The target is bacterial 2-amino-4-hydroxy-6-hydroxymethyldihydropteridine pyrophosphokinase.

Target sequence: MNKVYIAVGSNLGNREHYLHQALERLQGRAGIRLLQKSSVYETEPVGGPPQGKYLNAVWKIETSLRPKPLLELLLSVERGLGRKRGESNAPRTIDLDLLAYGDEIVEEDGLTIPHPRLAEREFVLRPLAEISPAWRHPGLHKTACQLLEQWLEHPSKS

Starting nanobody, numbered sequentially along the chain: DVQLQESGGGSVQAGGSLTLSCTASGLIYRILFDGWYRQAPGKERELIATIFSDGGTGYKDSVQGRFIITRDNTGDNTKSTVTLQMNRLKPEDTAVYYCNTVDAKTAPETWGQGTRVTVSS

All structures and binding effects described here are computed, and none is measured.

## Candidate 1

The substitution p.Leu32Arg replaces a CDR1 leucine that rests against target Cys145, Gln146 and Glu149. The modelled interface is plausibly more stable, and this candidate becomes the reference, the design to beat. Arg32 finds no lasting partner and binder Arg30 loses its salt bridge to Glu149, while binder Ile31 and Phe33 gain packing on the same side of the site. That rearrangement may account for the gain.

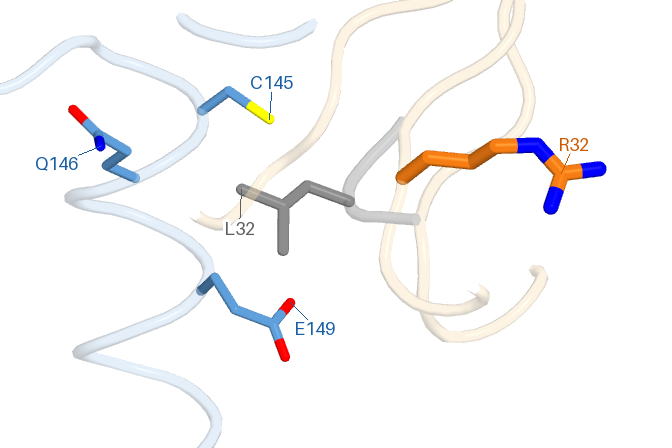
The p.Leu32Arg site with target Cys145, Gln146 and Glu149; old side chains are gray, new ones orange and target residues blue. The close-ups each come from a single predicted structure, whose polar contacts are dashed; a bond that most other predictions lack is treated as absent in the text.

## Candidate 2

In p.Ser53Lys + p.Glu109Gln, the original CDR2 serine hydrogen-bonds to target Glu149, and the CDR3 glutamate grazes target Ala134. The predicted verdict is a severely impaired binder. No reliable pose emerges, so neither substitution can be singled out.

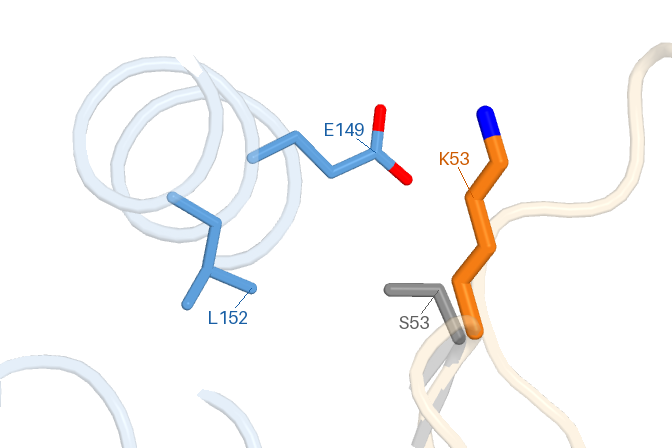
The p.Ser53Lys site with target Glu149 and Leu152.

## Candidate 3

The combination p.Arg32Leu + p.Gly56Leu + p.Gly58Asn restores the leucine and replaces two CDR2 glycines. Of the outgoing residues, only Gly58 reaches the target, brushing Ser39, Tyr41 and Glu130. The candidate is predicted to associate more readily and becomes the reference. Leu32 recovers its contacts, Leu56 lies against target Arg126, and Asn58 packs where the glycine only brushed, hydrogen-bonding to Tyr41. Filling space beside the glycines probably helps, although the individual contributions are not separated.

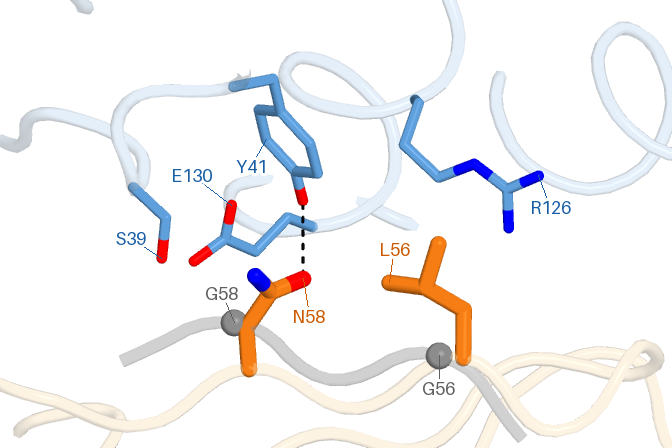
The p.Gly56Leu and p.Gly58Asn sites with target Ser39, Tyr41, Arg126 and Glu130.

## Candidate 4

With p.Asp54Ser, CDR2 gives up an aspartate that forms a salt bridge with target Arg126 and touches Leu152. This binder is expected to bind far less avidly than the reference. Ser54 scarcely reaches Arg126, and binder Phe52 and Asn58 lose packing on Arg126 and Tyr41, respectively. The charge pair appears to anchor the surrounding loop.

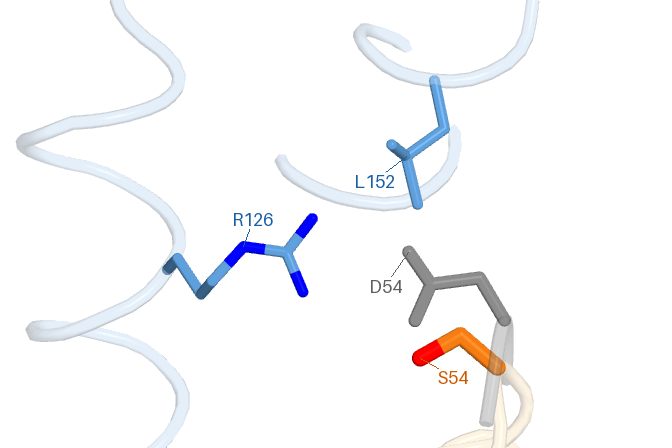
The p.Asp54Ser site with target Arg126 and Leu152.

## Candidate 5

In p.Ser53Lys + p.Lys105Arg + p.Glu109Gln, Ser53 starts out bonded to target Glu149, Glu109 rests on target Ala134, and Lys105 in CDR3 has no steady partner. The predicted effect is likely a wash. The pose shifts, with Lys53 skimming Glu149 and Leu152 and the other new residues unengaged. Since this set includes both substitutions of candidate 2, their effect seems to depend on the surrounding sequence.

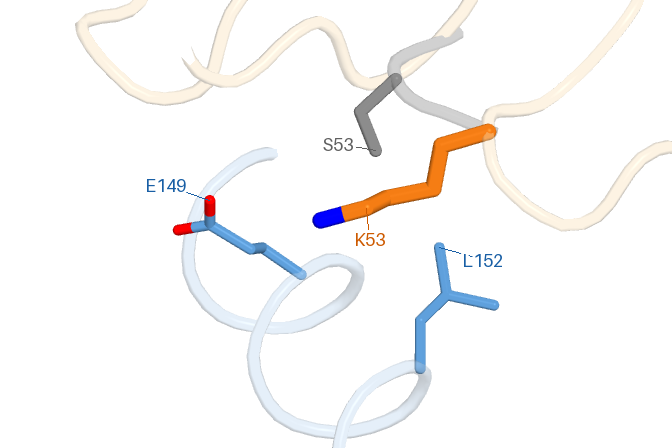
The p.Ser53Lys site with target Glu149 and Leu152.

## Candidate 6

The substitution p.Leu32His again removes the leucine lying on target Cys145, Gln146 and Glu149. The prediction suggests weaker binding. His32 holds no contact, and the salt bridge from binder Arg30 to Glu149 disappears. Arginine incurred the same losses, but histidine brings none of the neighbouring packing that may have offset them.

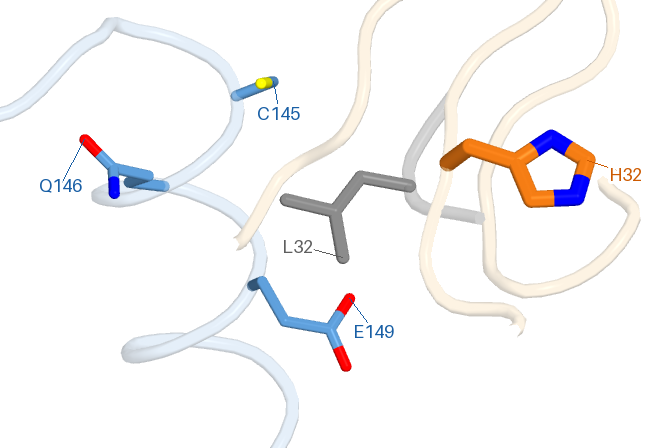
The p.Leu32His site with target Cys145, Gln146 and Glu149.

## Candidate 7

The substitution p.Asp34Ser alters a CDR1 residue with no persistent target contact. The modelled interface is plausibly as stable as before. Serine is equally unengaged, which suggests that this charge matters little.

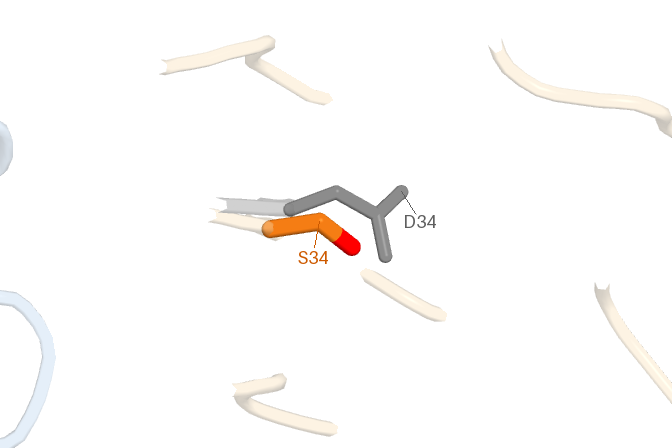
The p.Asp34Ser site, with no target residue near enough to draw.

## Candidate 8

The pair p.Asp54Val + p.Val102Leu removes the aspartate paired with target Arg126 and enlarges a CDR3 valine lying on target Pro133 and Cys145. The computed verdict is a greatly impaired binder, with no dependable pose. Given candidate 4, losing the salt bridge could suffice, leaving the effect of Leu102 unknown.

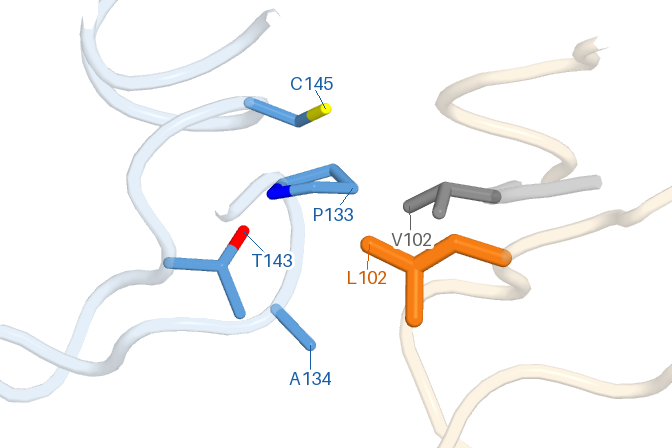
The p.Val102Leu site with target Pro133, Ala134, Thr143 and Cys145.

## Candidate 9

Here p.Ser53Lys alone replaces the serine bonded to target Glu149. The candidate is predicted to associate about as readily as the reference. Lys53 forms a salt bridge with Glu149, but binder Asp54 leaves target Leu152 and binder Leu56 leaves target Arg126. The gains and losses may cancel.

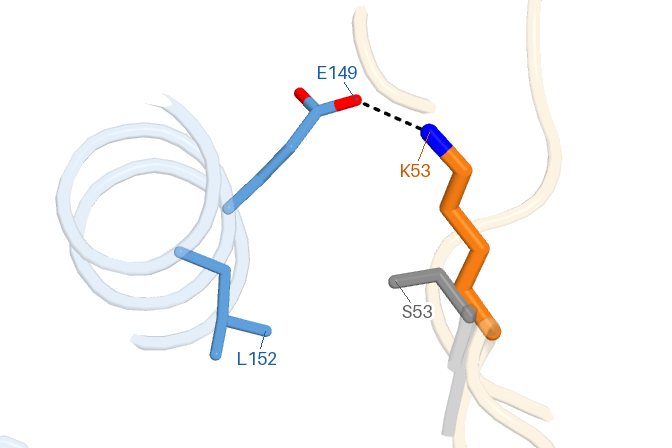
The p.Ser53Lys site with target Glu149 and Leu152.

## Candidate 10

In p.Leu56Tyr + p.Asn58Phe, aromatic rings replace the leucine on target Arg126 and the asparagine on target Ser39, Tyr41 and Glu130. The binder should, by prediction, bind much less avidly. Tyr56 still meets Arg126, whereas Phe58 keeps only Ser39 and cannot supply the hydrogen bond to Tyr41. Position 58 is thus the likelier cause, though it is not tested alone.

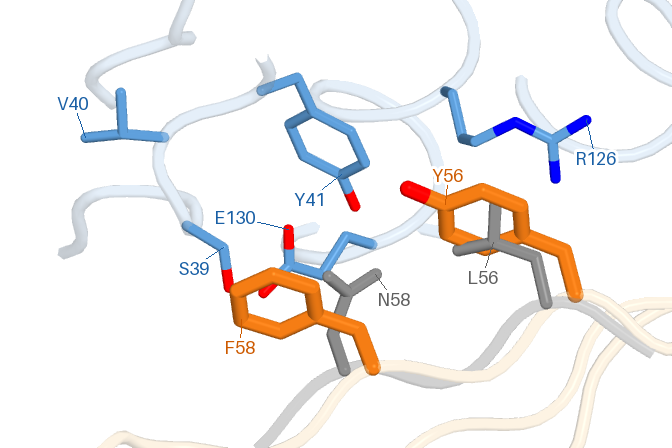
The p.Leu56Tyr and p.Asn58Phe sites with target Ser39, Val40, Tyr41, Arg126 and Glu130.

## Candidate 11

The substitution p.Glu109Gln neutralizes the glutamate resting on target Ala134. In the model, this is likely neither an improvement nor a setback. Gln109 disengages and the pose shifts: binder Leu32 trades Gln146 for Leu148, Phe33 trades Pro133 and Cys145 for Ala129, and Phe52 gains Tyr41. The two arrangements seem comparably favorable.

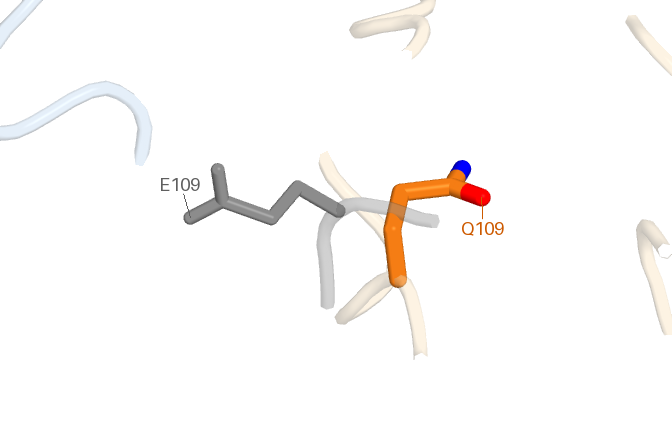
The p.Glu109Gln site, with the old binder laid onto the new pose and no target residue in drawing range.

## Candidate 12

The pair p.Ile28Val + p.Ser53Lys shortens an unengaged CDR1 residue and replaces the serine bonded to target Glu149. The computed result points to essentially unchanged binding. Val28 makes no steady contact, and Lys53 pairs with Glu149 while binder Arg30 lets go of it, apparently exchanging one salt bridge for another.

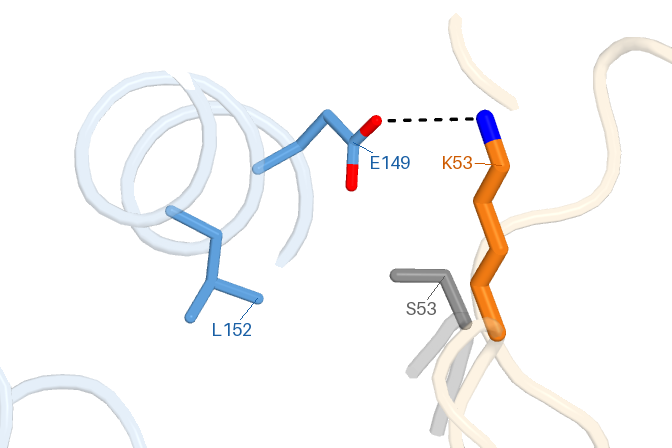
The p.Ser53Lys site with target Glu149 and Leu152.

## Candidate 13

The set p.Phe33Leu + p.Phe52Tyr + p.Glu109Gln alters both interface phenylalanines and the glutamate on target Ala134. Phe33 covers target Glu130, Pro133 and Cys145, and Phe52 covers Arg126, Ala129, Glu130 and Leu148. The resulting interface is plausibly less stable in the model. In a shifted pose, Tyr52 hydrogen-bonds to Tyr41 and the Arg126 backbone, but Leu33 only grazes Glu130, and binder Ser53 and Asn58 lose their bonds to Glu149 and Tyr41. Because p.Glu109Gln alone is neutral, the aromatic substitutions are the likelier cause.

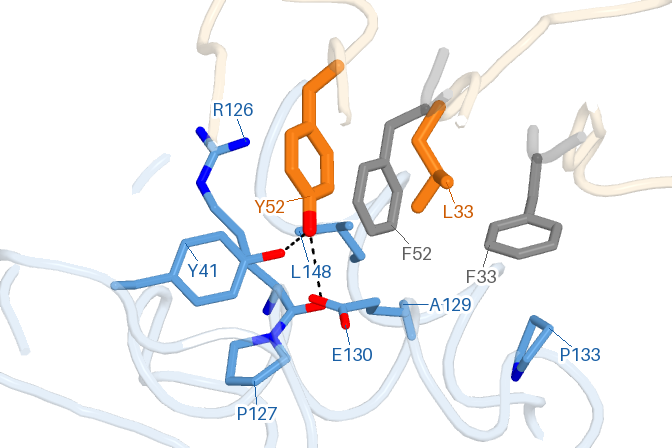
The p.Phe33Leu and p.Phe52Tyr sites with target Tyr41, Arg126, Pro127, Ala129, Glu130, Pro133 and Leu148.

## Candidate 14

In p.Leu32Arg + p.Glu109Asn, the outgoing leucine touches target Cys145, Gln146 and Glu149, and the glutamate touches Ala134. The predicted verdict is a strongly impaired binder, without a credible pose. Candidate 2 also combines Arg32 with a neutral residue at 109, hinting that the two are poorly compatible, although no contacts confirm this.

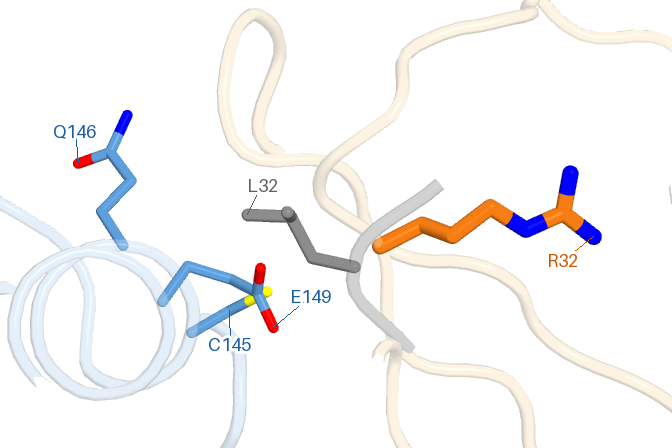
The p.Leu32Arg site with target Cys145, Gln146 and Glu149.

## Candidate 15

The substitution p.Lys105Arg exchanges a CDR3 lysine that has no steady target partner. Association is predicted to be about as ready as for the reference. Arg105 keeps the charge and likewise stays free, so little change is unsurprising.

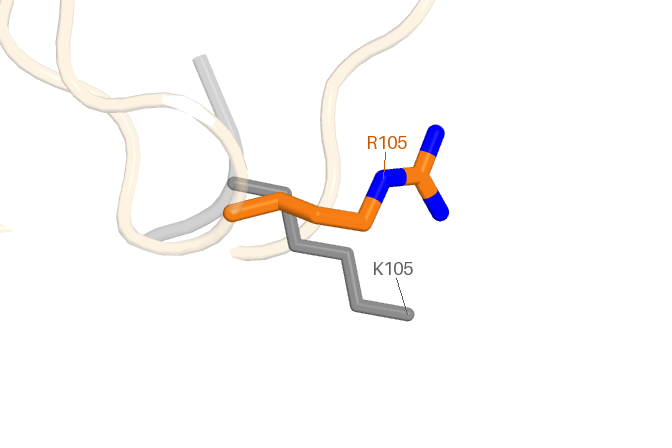
The p.Lys105Arg site, with no target residue near enough to draw.

## Candidate 16

The pair p.Asp34Ser + p.Pro108Glu changes residues in CDR1 and CDR3, neither in lasting contact with the target. This binder is expected to bind more avidly and becomes the reference. Both new residues remain unengaged, while the pose shifts to bring binder Leu32 onto Leu148, Phe33 onto Ala129 and Phe52 onto Tyr41. Candidate 11 shifts similarly without benefit, so these contacts do not explain the gain. Since p.Asp34Ser alone is neutral, p.Pro108Glu or the pairing seems responsible, perhaps by letting CDR3 settle differently.

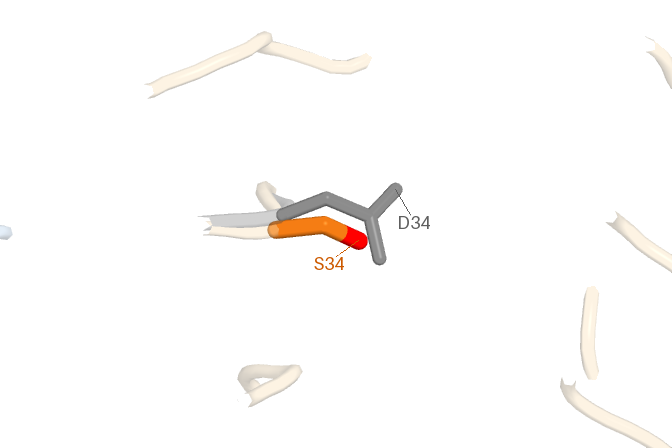
The p.Asp34Ser site, with the old binder laid onto the new pose and no target residue in drawing range.

## Candidate 17

The set p.Phe33Arg + p.Asp54Ala + p.Asp103Met replaces the ring on target Ala129 and Glu130, the aspartate paired with target Arg126, and a CDR3 residue grazing target Cys145. It is likely a major setback for predicted binding, and no trustworthy pose is found. Loss of Asp54 is again a sufficient explanation, though the other substitutions may contribute.

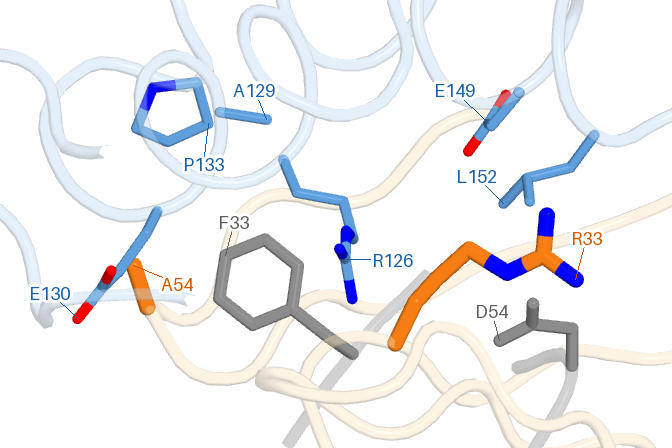
The p.Phe33Arg and p.Asp54Ala sites with target Arg126, Ala129, Glu130, Pro133, Glu149 and Leu152.

## Candidate 18

The substitution p.Phe52Asn removes the ring lying against target Tyr41, Arg126 and Leu148. The prediction indicates greatly weakened binding, with no well-defined pose. A small polar amide presumably cannot replace this broad nonpolar surface.

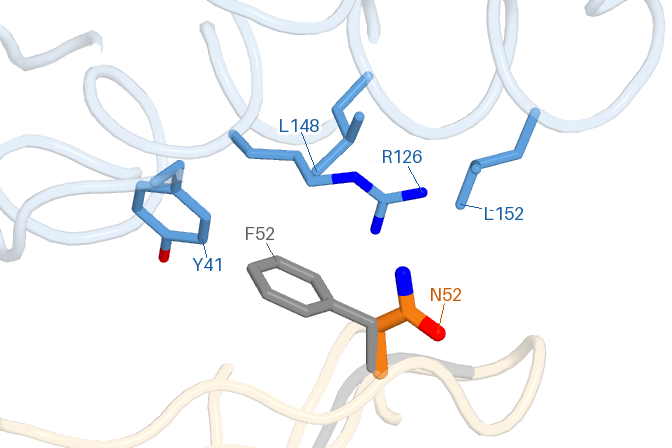
The p.Phe52Asn variant laid onto the reference pose, with target Tyr41, Arg126, Leu148 and Leu152.

## What the predictions favor

The best design is candidate 16, which carries p.Asp34Ser + p.Gly56Leu + p.Gly58Asn + p.Pro108Glu relative to the start. Its interface is modelled with confidence, and its predicted binding is far better than that of the starting nanobody.

Final sequence: DVQLQESGGGSVQAGGSLTLSCTASGLIYRILFSGWYRQAPGKERELIATIFSDGLTNYKDSVQGRFIITRDNTGDNTKSTVTLQMNRLKPEDTAVYYCNTVDAKTAEETWGQGTRVTVSS

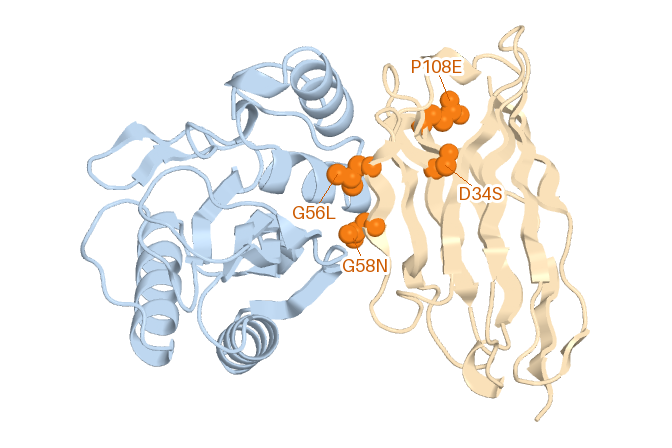
The whole final complex, with the target pale blue, the binder pale orange and side chains differing from the start as orange spheres.

The predictions favor an interface centred on CDR2. The clearest needs are an acidic residue at binder position 54, facing target Arg126, and a large hydrophobic ring at 52, against Tyr41, Arg126 and Leu148. Leucine at 56 and a compact hydrogen-bonding residue at 58, beside Val40 and Tyr41, appear to complete this patch.

Around it, binder Leu32 and Phe33 provide nonpolar packing on the target helices bearing Glu149 and Glu130, while CDR3 covers Pro133, Ala134 and Cys145. Glutamate at 108, together with Ser34, is favored for reasons the contacts leave open. Positions 28, 53 and 105 tolerate the substitutions tried when Leu32 is present, and a new salt bridge from 53 brings no net predicted gain.

The predictions argue against neutralizing Asp54, putting a small polar residue at 52, placing histidine at 32, installing rings at both 56 and 58, changing both phenylalanines together, or combining Arg32 with the loss of Glu109.